Designing a minibinder against a Myxococcia acyltransferase

How does a small protein recognize a surface where greasy side chains lie beside arginines? Nonpolar groups favor burial, while charged groups give up water only at a cost. This site, on a phospholipid/glycerol acyltransferase domain-containing protein from Myxococcia, presents both, mostly on helices.

The target sequence is: MGSGQEPQTDRTGAMSRDPGMARRHARQRAVSMAASPIWVTGGVLLMRFYFRYRIANVRKLREQYRRIRAQSDAPMLVCANHLTLVDSFLIIWALGSGFYLVRHPDELPWNTPESTNFGRNAFTKSLIFLAKCIPITRGGAREDVGDVLERVKHLLVRGETALLFPEAGRSRSGRVEEASAAWGVGRIVGAVPGCRVLCVYLRGREQETWGDFPVKGDTMDVQLACIEPKSDAKGVRRSRDLAQQIVRQIVRMEEDYFDARQ

The starting design is a helical minibinder of 81 residues: MPPNTPAERLARILQLGAALIAISVLAQAASTPEERARVDELERQSMAISHDETDAWVDGRASPDVHRRMMRFFRDVARNL

Co-folded model of the target and the binder:
């Protein structure tokens, strides 16, 4: 039952569940990469010149990211704390200059925005489709959470990357909380052999709590730490353990952030 | 020096955006090491102009030297298209 015949289901059942998923992913990827000069440029100009955001020590930060990527070709998932609506793009921009990003559209991470914020009408649906976004939605013609997780596993195995918020939403306390770890990131990491996790801590210097946007003109502090979570547990406990290791790492980075401000 | 008006500021921001898009086009079309080296040189030119120097140029506060380096960069991008 496990050997290759065409056509066949694999032992995980992934192809039999949604055989069109790979085609839809490839189609959106092609369109998103072709559109990337525009949405990357627009985003960089918006962050830099409308919001006037700055990223502290950005050259050193980008050098660190390059070194982390060069250490291994293993799949890499980006996981970050989440305080604002623009965190995904700020992280992308922290990891690469506008010139780097438009030259390397294959390295742009996929995002999974909540559709209640970004998928209400045809215009915003088109924007997120073009910007490498896989919305998490409920009702209507929406992918359920399981389908999104399977797509993220698919793209990681192919050597692409994704950016997820392991707390699932913006932190209402304004701090990273280990108890809020969503086990979905643990399911992804557990299902992708050798998956590395780039942990990112992002905070504006004037950011006291969660909000829609950092204060205009604010400076962002960004820390990176790459981990390879492992667990001897089984089933749901393994997924939970992996997710907790990721969030615990981000908690430690937050502690370092606030200790340095003293 | 008087700062740029909002219209002048916008024009310079659009010029930076056009350069980024042009470099993406050049990078996607590059198929030889020579073509890729030309794109790398344009990126090096842009990196030789600091973040603060670029912001000053957009706002109309840049020194004449910074302005010349910005205009040379845009000219060199255009010449490679």
């Amino acid at each position: 039952m496990g050997s290759g015949q065409e056509p066949q289901t694999d032992r995980t059942g992934a192809m039999s569940r949604d055989p069109g998923m790979a085609r839809r992913h490839a189609r959106q990827r092609a369109v998103s990469m072709a559109a990337s000069p525009i949405w990357v440029t627009g985003g960089v100009l918006l962050m830099r010149f409308y919001f006037r955001y700055r990223i502290a020590n950005v050259r050193k930060l980008r050098e660190q990211y390059r070194r982390i990527r060069a250490q291994s070709d293993a799949p890499m998932l980006v996981c970050a704390n989440h305080l604002t609506l623009v965190d995904s793009f700020l992280i992308i921009w922290a990891l690469g200059s506008g010139f780097y990003l438009v030259r390397h559209p294959d390295e742009l991470p996929w995002n999974t925005p909540e559709s209640t914020n970004f998928g209400r009408n045809a215009f915003t649906k088109s924007l997120i489709f073009l910007a490498k976004c896989i919305p998490i939605t409920r009702g209507g013609a929406r992918e359920d959470v399981g389908d999104v997780l399977e797509r993220v596993k698919h793209l990681l195995v192919r050597g692409e990357t994704a950016l997820l918020f392991p707390e699932a939403g913006r932190s209402r306390s304004g701090r990273v909380e280990e108890a809020s770890a969503a086990w979905g990131v643990g399911r992804i990491v557990g299902a992708v052999p050798g998956c590395r996790v780039l942990c990112v801590y992002l905070r504006g210097r004037e950011q006291e709590t969660w909000g829609d946007f950092p204060v205009k003109g604010d400076t962002m502090d960004v820390q990176l730490a790459c981990i390879e979570p492992k667990s001897d547990a089984k089933g749901v406990r393994r997924s939970r353990d992996l997710a907790q290791q990721i969030v615990r790492q981000i908690v430690r980075m937050e502690e370092d952030y606030f200790d340095a401000r003293q | 020096m008087p700062p740029n008006t909002p219209a002048e500021r916008l024009a310079r921001i659009l010029q930076l955006g056009a350069a980024l898009i042009a470099i993406s086009v050049l990078a996607q079309a590059a198929s030889t090491p020579e073509e890729r080296a030309r794109v790398d040189e344009l990126e090096r030119q842009s990196m030789a102009i600091s973040h603060d120097e670029t912001d000053a140029w957009v706002d109309g506060r840049a020194s004449p030297d910074v302005h010349r380096r910005m205009m040379r960069f845009f000219r060199d991008v255009a010449r490679n298209l």

All structures and outcomes here are computed predictions of the interface, with no experiment behind them. Each round edits the best design so far, called the reference, and is compared with it. Residues belong to the binder unless marked as the target's.

1. S50Q is far inferior to the starting design by the score. S50 sits in a loop and makes no steady target contact, yet the variant cannot be placed confidently on the target. The contacts do not explain this, though the loop may need a small residue to hold its shape.

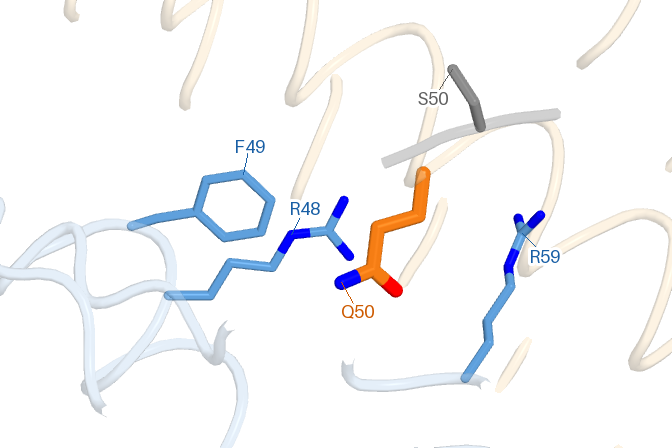
S50Q is overlaid on the reference pose near target R48, F49 and R59, with the old side chain gray, the new one orange and target residues blue. Only one of the repeated predictions is pictured each time, with dashes for its possible hydrogen bonds; the text follows the consensus of the predictions, so the two can differ.

2. I13Q is expected to hurt badly. In the reference, I13 on helix 1 rests against target L45 and F49; with glutamine, no reliable binding arrangement emerges. A polar amide is probably a poor partner for these two nonpolar side chains.

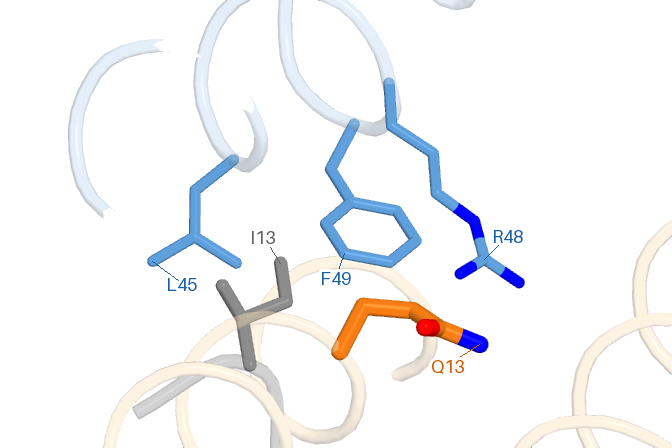
I13Q is shown with target L45, R48 and F49.

3. I13F/S24M scores far below the reference. On helix 1, I13 meets target L45 and F49, while S24 touches target P37 and V102 and hydrogen-bonds to the latter's backbone. Both replacements add bulk, and the variant's placement becomes uncertain. Crowding is plausible, but this round alone cannot assign it to either edit.

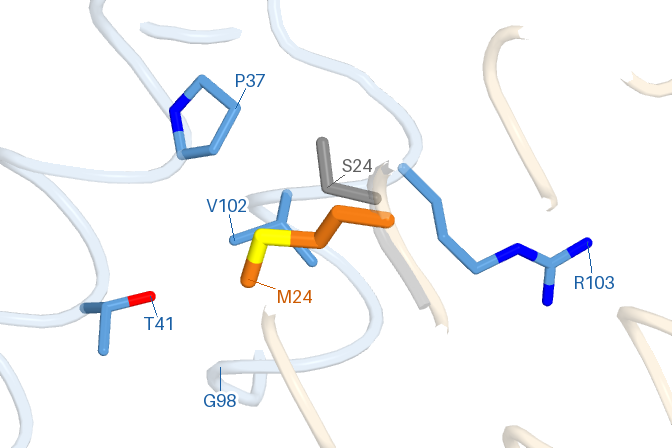
S24M is overlaid on the reference pose near target P37, T41 and V102.

4. L20D is much inferior by the score. L20, on helix 1, covers target T41, G98 and F99, and the aspartate variant yields no trustworthy complex. The likely cost is burying a negative charge in a patch that offers no countercharge.

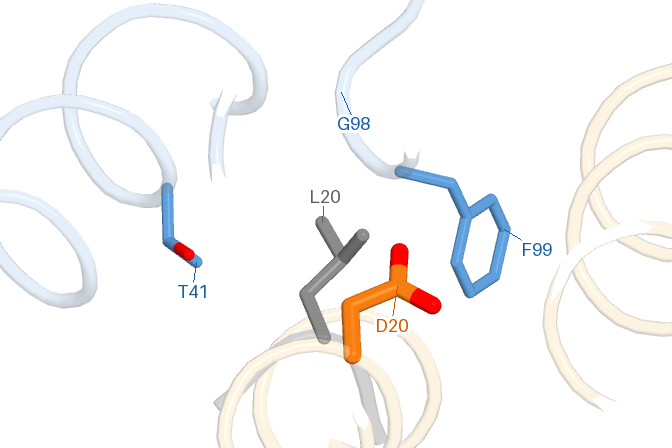
L20D is laid onto the reference pose beside target T41, G98 and F99.

5. P3S/V39L is expected to hurt greatly. P3 lies in a loop without lasting target contact, and V39 on helix 2 leans against target R103. The variant has no dependable docking position. Serine could loosen the loop, or leucine could fit poorly against the arginine, but the two effects cannot be separated.

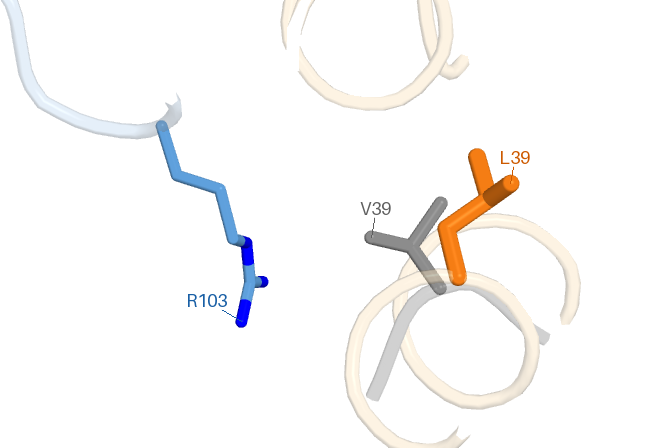
V39L is superimposed on the reference pose beside target R103.

6. S46K/D52Y is inferior by a wide margin. S46 on helix 2 lies against target F99, and D52 on helix 3 forms a salt bridge with target R54. The edits put a long cation beside the ring and remove the bridging acid. Either might explain why the modelled binder no longer finds a clear position.

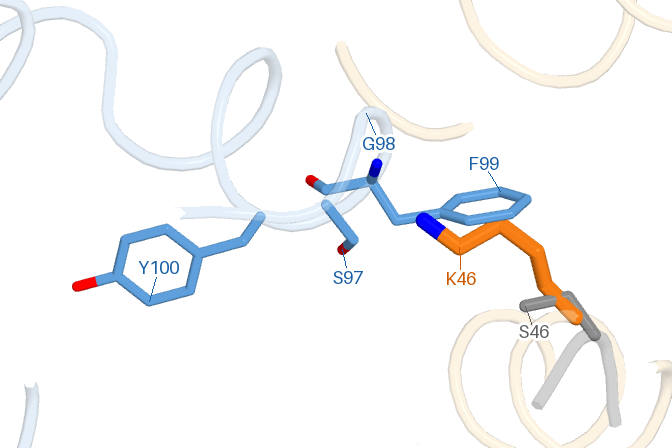
S46K is overlaid on the reference pose near target G98, F99 and Y100.

7. L16Y/G17T is inferior by the score. On helix 1, Y16 keeps leucine's contact with target F49 and adds target L45, and T17 also meets that leucine, which G17 only grazes. Hydrogen bonds appear from S24 to target T41 and from Q28 to target S36. However, I13 loses target L45, and L20 shifts onto it from target T41 and G98. The added bulk seems to displace packing that is worth more than the new contacts.

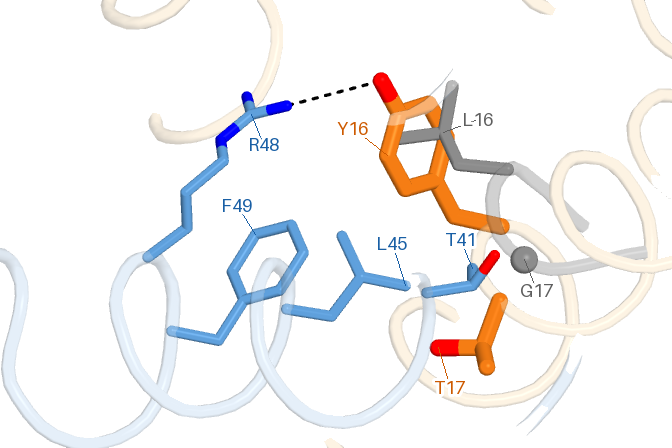
L16Y/G17T is shown with target T41, L45, R48 and F49.

8. S24M, on its own, is superior by the score and is carried forward. Methionine gives up serine's hydrogen bond to the backbone of target V102, still touches target P37 and V102, and reaches target G98 and F99. Nearby, I21 gains target I38, and V25 and Q28 gain target P37, although L20 loses target G98 and F73 loses target F99. Broader nonpolar coverage probably outweighs these losses. The result also points to I13F, alone or in combination, as the trouble in round 3.

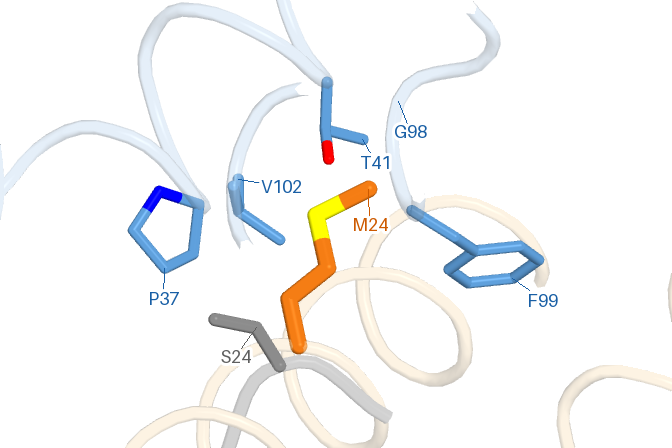
S24M appears among target P37, G98, F99 and V102.

9. L20M/A27D is expected to help, and both edits enter the reference. M20 retains target T41 and F99 and takes over target G98 from M24. Farther along helix 1, A27 scarcely reaches target R103, whereas D27 lies against it and forms a salt bridge. I23 and V39 also gain that arginine and A19 gains target F99, while I21 loses target I38 and T41. Charge pairing and a flexible nonpolar chain are both plausible benefits, but neither edit is tested alone.

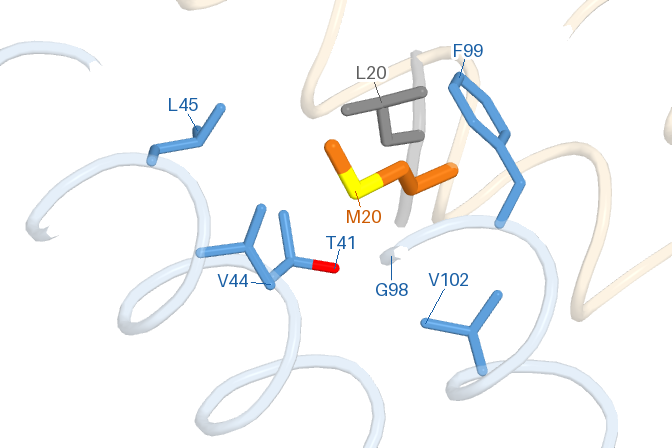
L20M is shown with target T41, G98, F99 and their neighbors.

10. R36K/D55N is expected to hurt. Position 36, on helix 2, only brushes target R103 with either side chain. On helix 3, D55 forms salt bridges with target R48 and R54, whereas neutral N55 makes just a hydrogen bond to target R48. The lost charge is the likelier cause, although the paired edits leave this unproven.

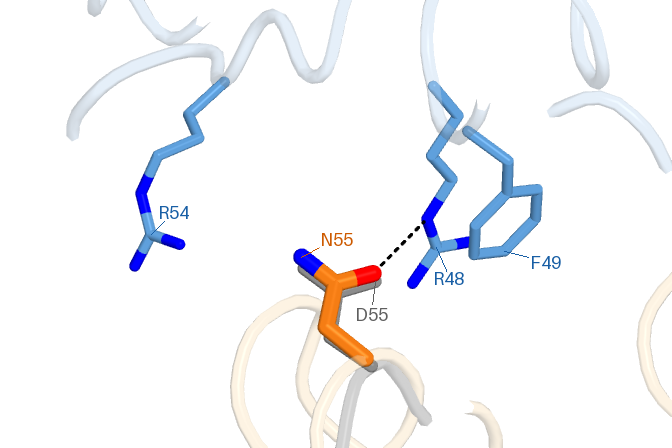
D55N is drawn with target R48, F49 and R54.

11. D52E is far inferior by the score. D52 pairs with target R54, but E52 holds no steady contact with the target. Since the charge is unchanged, the extra methylene presumably misplaces the carboxylate or disturbs the local structure.

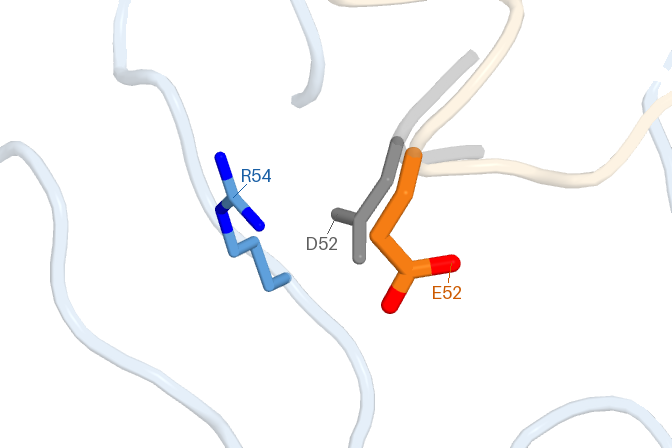
D52E is shown with target R54.

12. I23Y is expected to hurt severely. I23 on helix 1 fits against target F99 and R103; tyrosine keeps the first contact and hydrogen-bonds to the arginine. Although I21 and M24 gain contacts, A19 and M20 lose target F99, and M20 also loses target G98. The large ring may pry its neighbors off this patch.

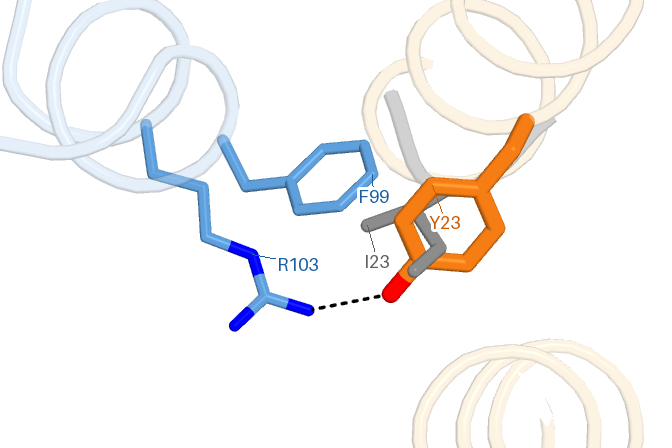
I23Y appears beside target F99 and R103.

13. With I21S, the design falls far below the reference. I21 on helix 1 contacts target P37, while serine merely skims target T41. M20 gains target L45, but this apparently cannot replace the nonpolar surface that isoleucine supplies.

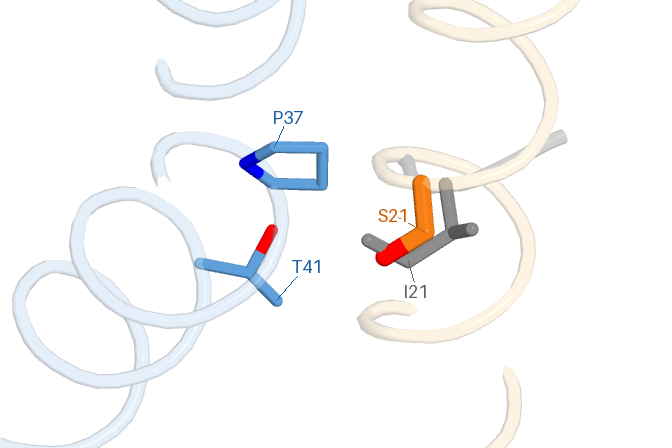
I21S is drawn with target P37 and T41.

14. M20Q is greatly inferior by the score. Glutamine touches the same target residues, T41, G98 and F99, and adds a hydrogen bond to target T41, so lost contacts do not explain the result. As with aspartate in round 4, removing water from a polar group probably costs more than this patch repays.

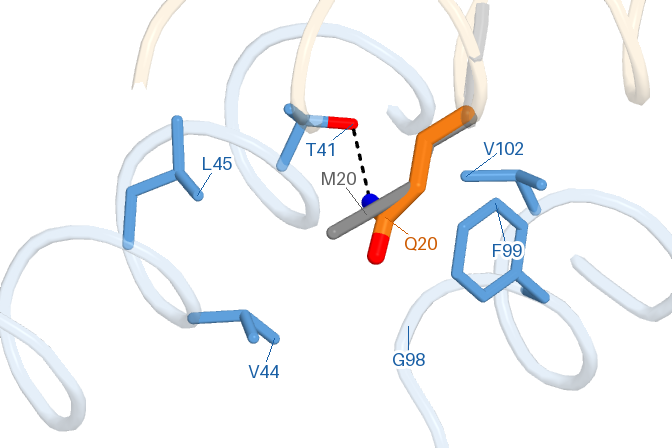
M20Q is shown among target T41, V44, G98 and F99.

15. M24S/H51D is superior by the score and becomes the reference. The restored S24 keeps target P37 and V102 and recovers its backbone hydrogen bond, while I21 regains target I38 and T41. On helix 3, D51 preserves histidine's packing and backbone hydrogen bond with target R48 and adds a salt bridge to it. Because methionine outscores serine in round 8, the new bridge is a tempting explanation, but the surrounding residues have since changed and H51D is not isolated.

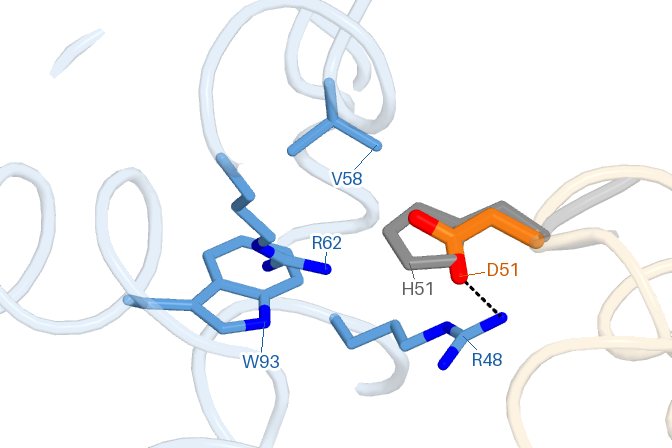
H51D appears with target R48, V58, R62 and W93.

16. I23V is about level by the score, so the reference keeps isoleucine. Valine still touches target F99 and R103. Elsewhere, L16 gains target F99 and I21 loses target P37 and I38. Set beside round 12, this suggests that a compact, branched side chain suits position 23, with some latitude in length.

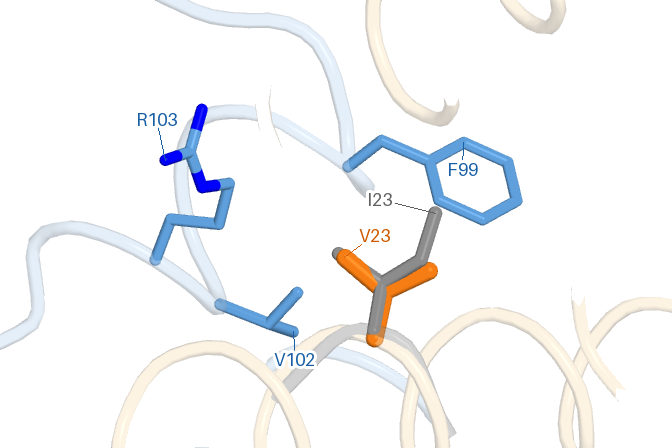
I23V is shown with target F99, V102 and R103.

17. D27R/F73N is expected to hurt a great deal. R27 touches target R103 and P105 and hydrogen-bonds to the backbone of target V102 and R103, but it replaces a salt bridge with two neighboring positive charges. S24 loses its hold on target V102, though L16, M20 and E43 gain contacts. On helix 4, N73 gives up phenylalanine's contact with target F99. Repulsion and lost aromatic packing may both contribute.

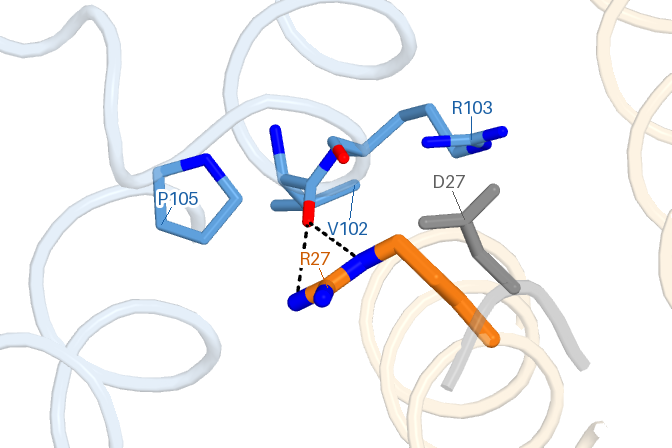
D27R is drawn with target V102, R103 and P105.

The best design overall is the reference from round 15, which differs from the start by L20M/A27D/H51D. It is far superior to the start by the score, and its interface is predicted with confidence.

Its sequence is: MPPNTPAERLARILQLGAAMIAISVLDQAASTPEERARVDELERQSMAISDDETDAWVDGRASPDVHRRMMRFFRDVARNL

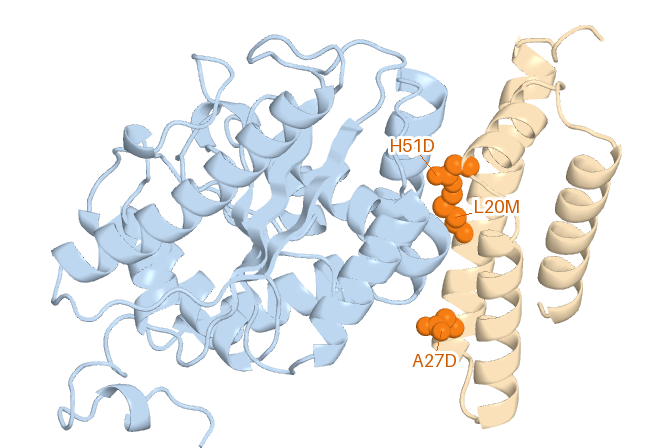
The whole final complex shows the target in pale blue, the binder in pale orange and the side chains that differ from the start as orange spheres.

For this target, the predictions favor a nonpolar stripe along helix 1. I13 and L16 cover target F49, M20 spans target T41, G98 and F99, I21 meets target P37, I38 and T41, and isoleucine or valine at 23 lies against target F99 and R103. A19, S46 and F73 complete the packing around target F99. Position 24 accommodates serine or methionine, and the loop scores far better with serine than with glutamine at 50.

Around this stripe, the predictions favor acids facing the arginines: D27, D40 and E43 for target R103, and D51 and D55 for target R48. Aspartate is also preferred to glutamate at 52, although its bridge to target R54 is absent from the final model. They disfavor polar side chains at 13, 20 and 21, a bulky ring at 23, and the combinations that enlarge 16 and 17 or remove an arginine's acidic partner. An added hydrogen bond is not expected to make up for disturbed nonpolar packing.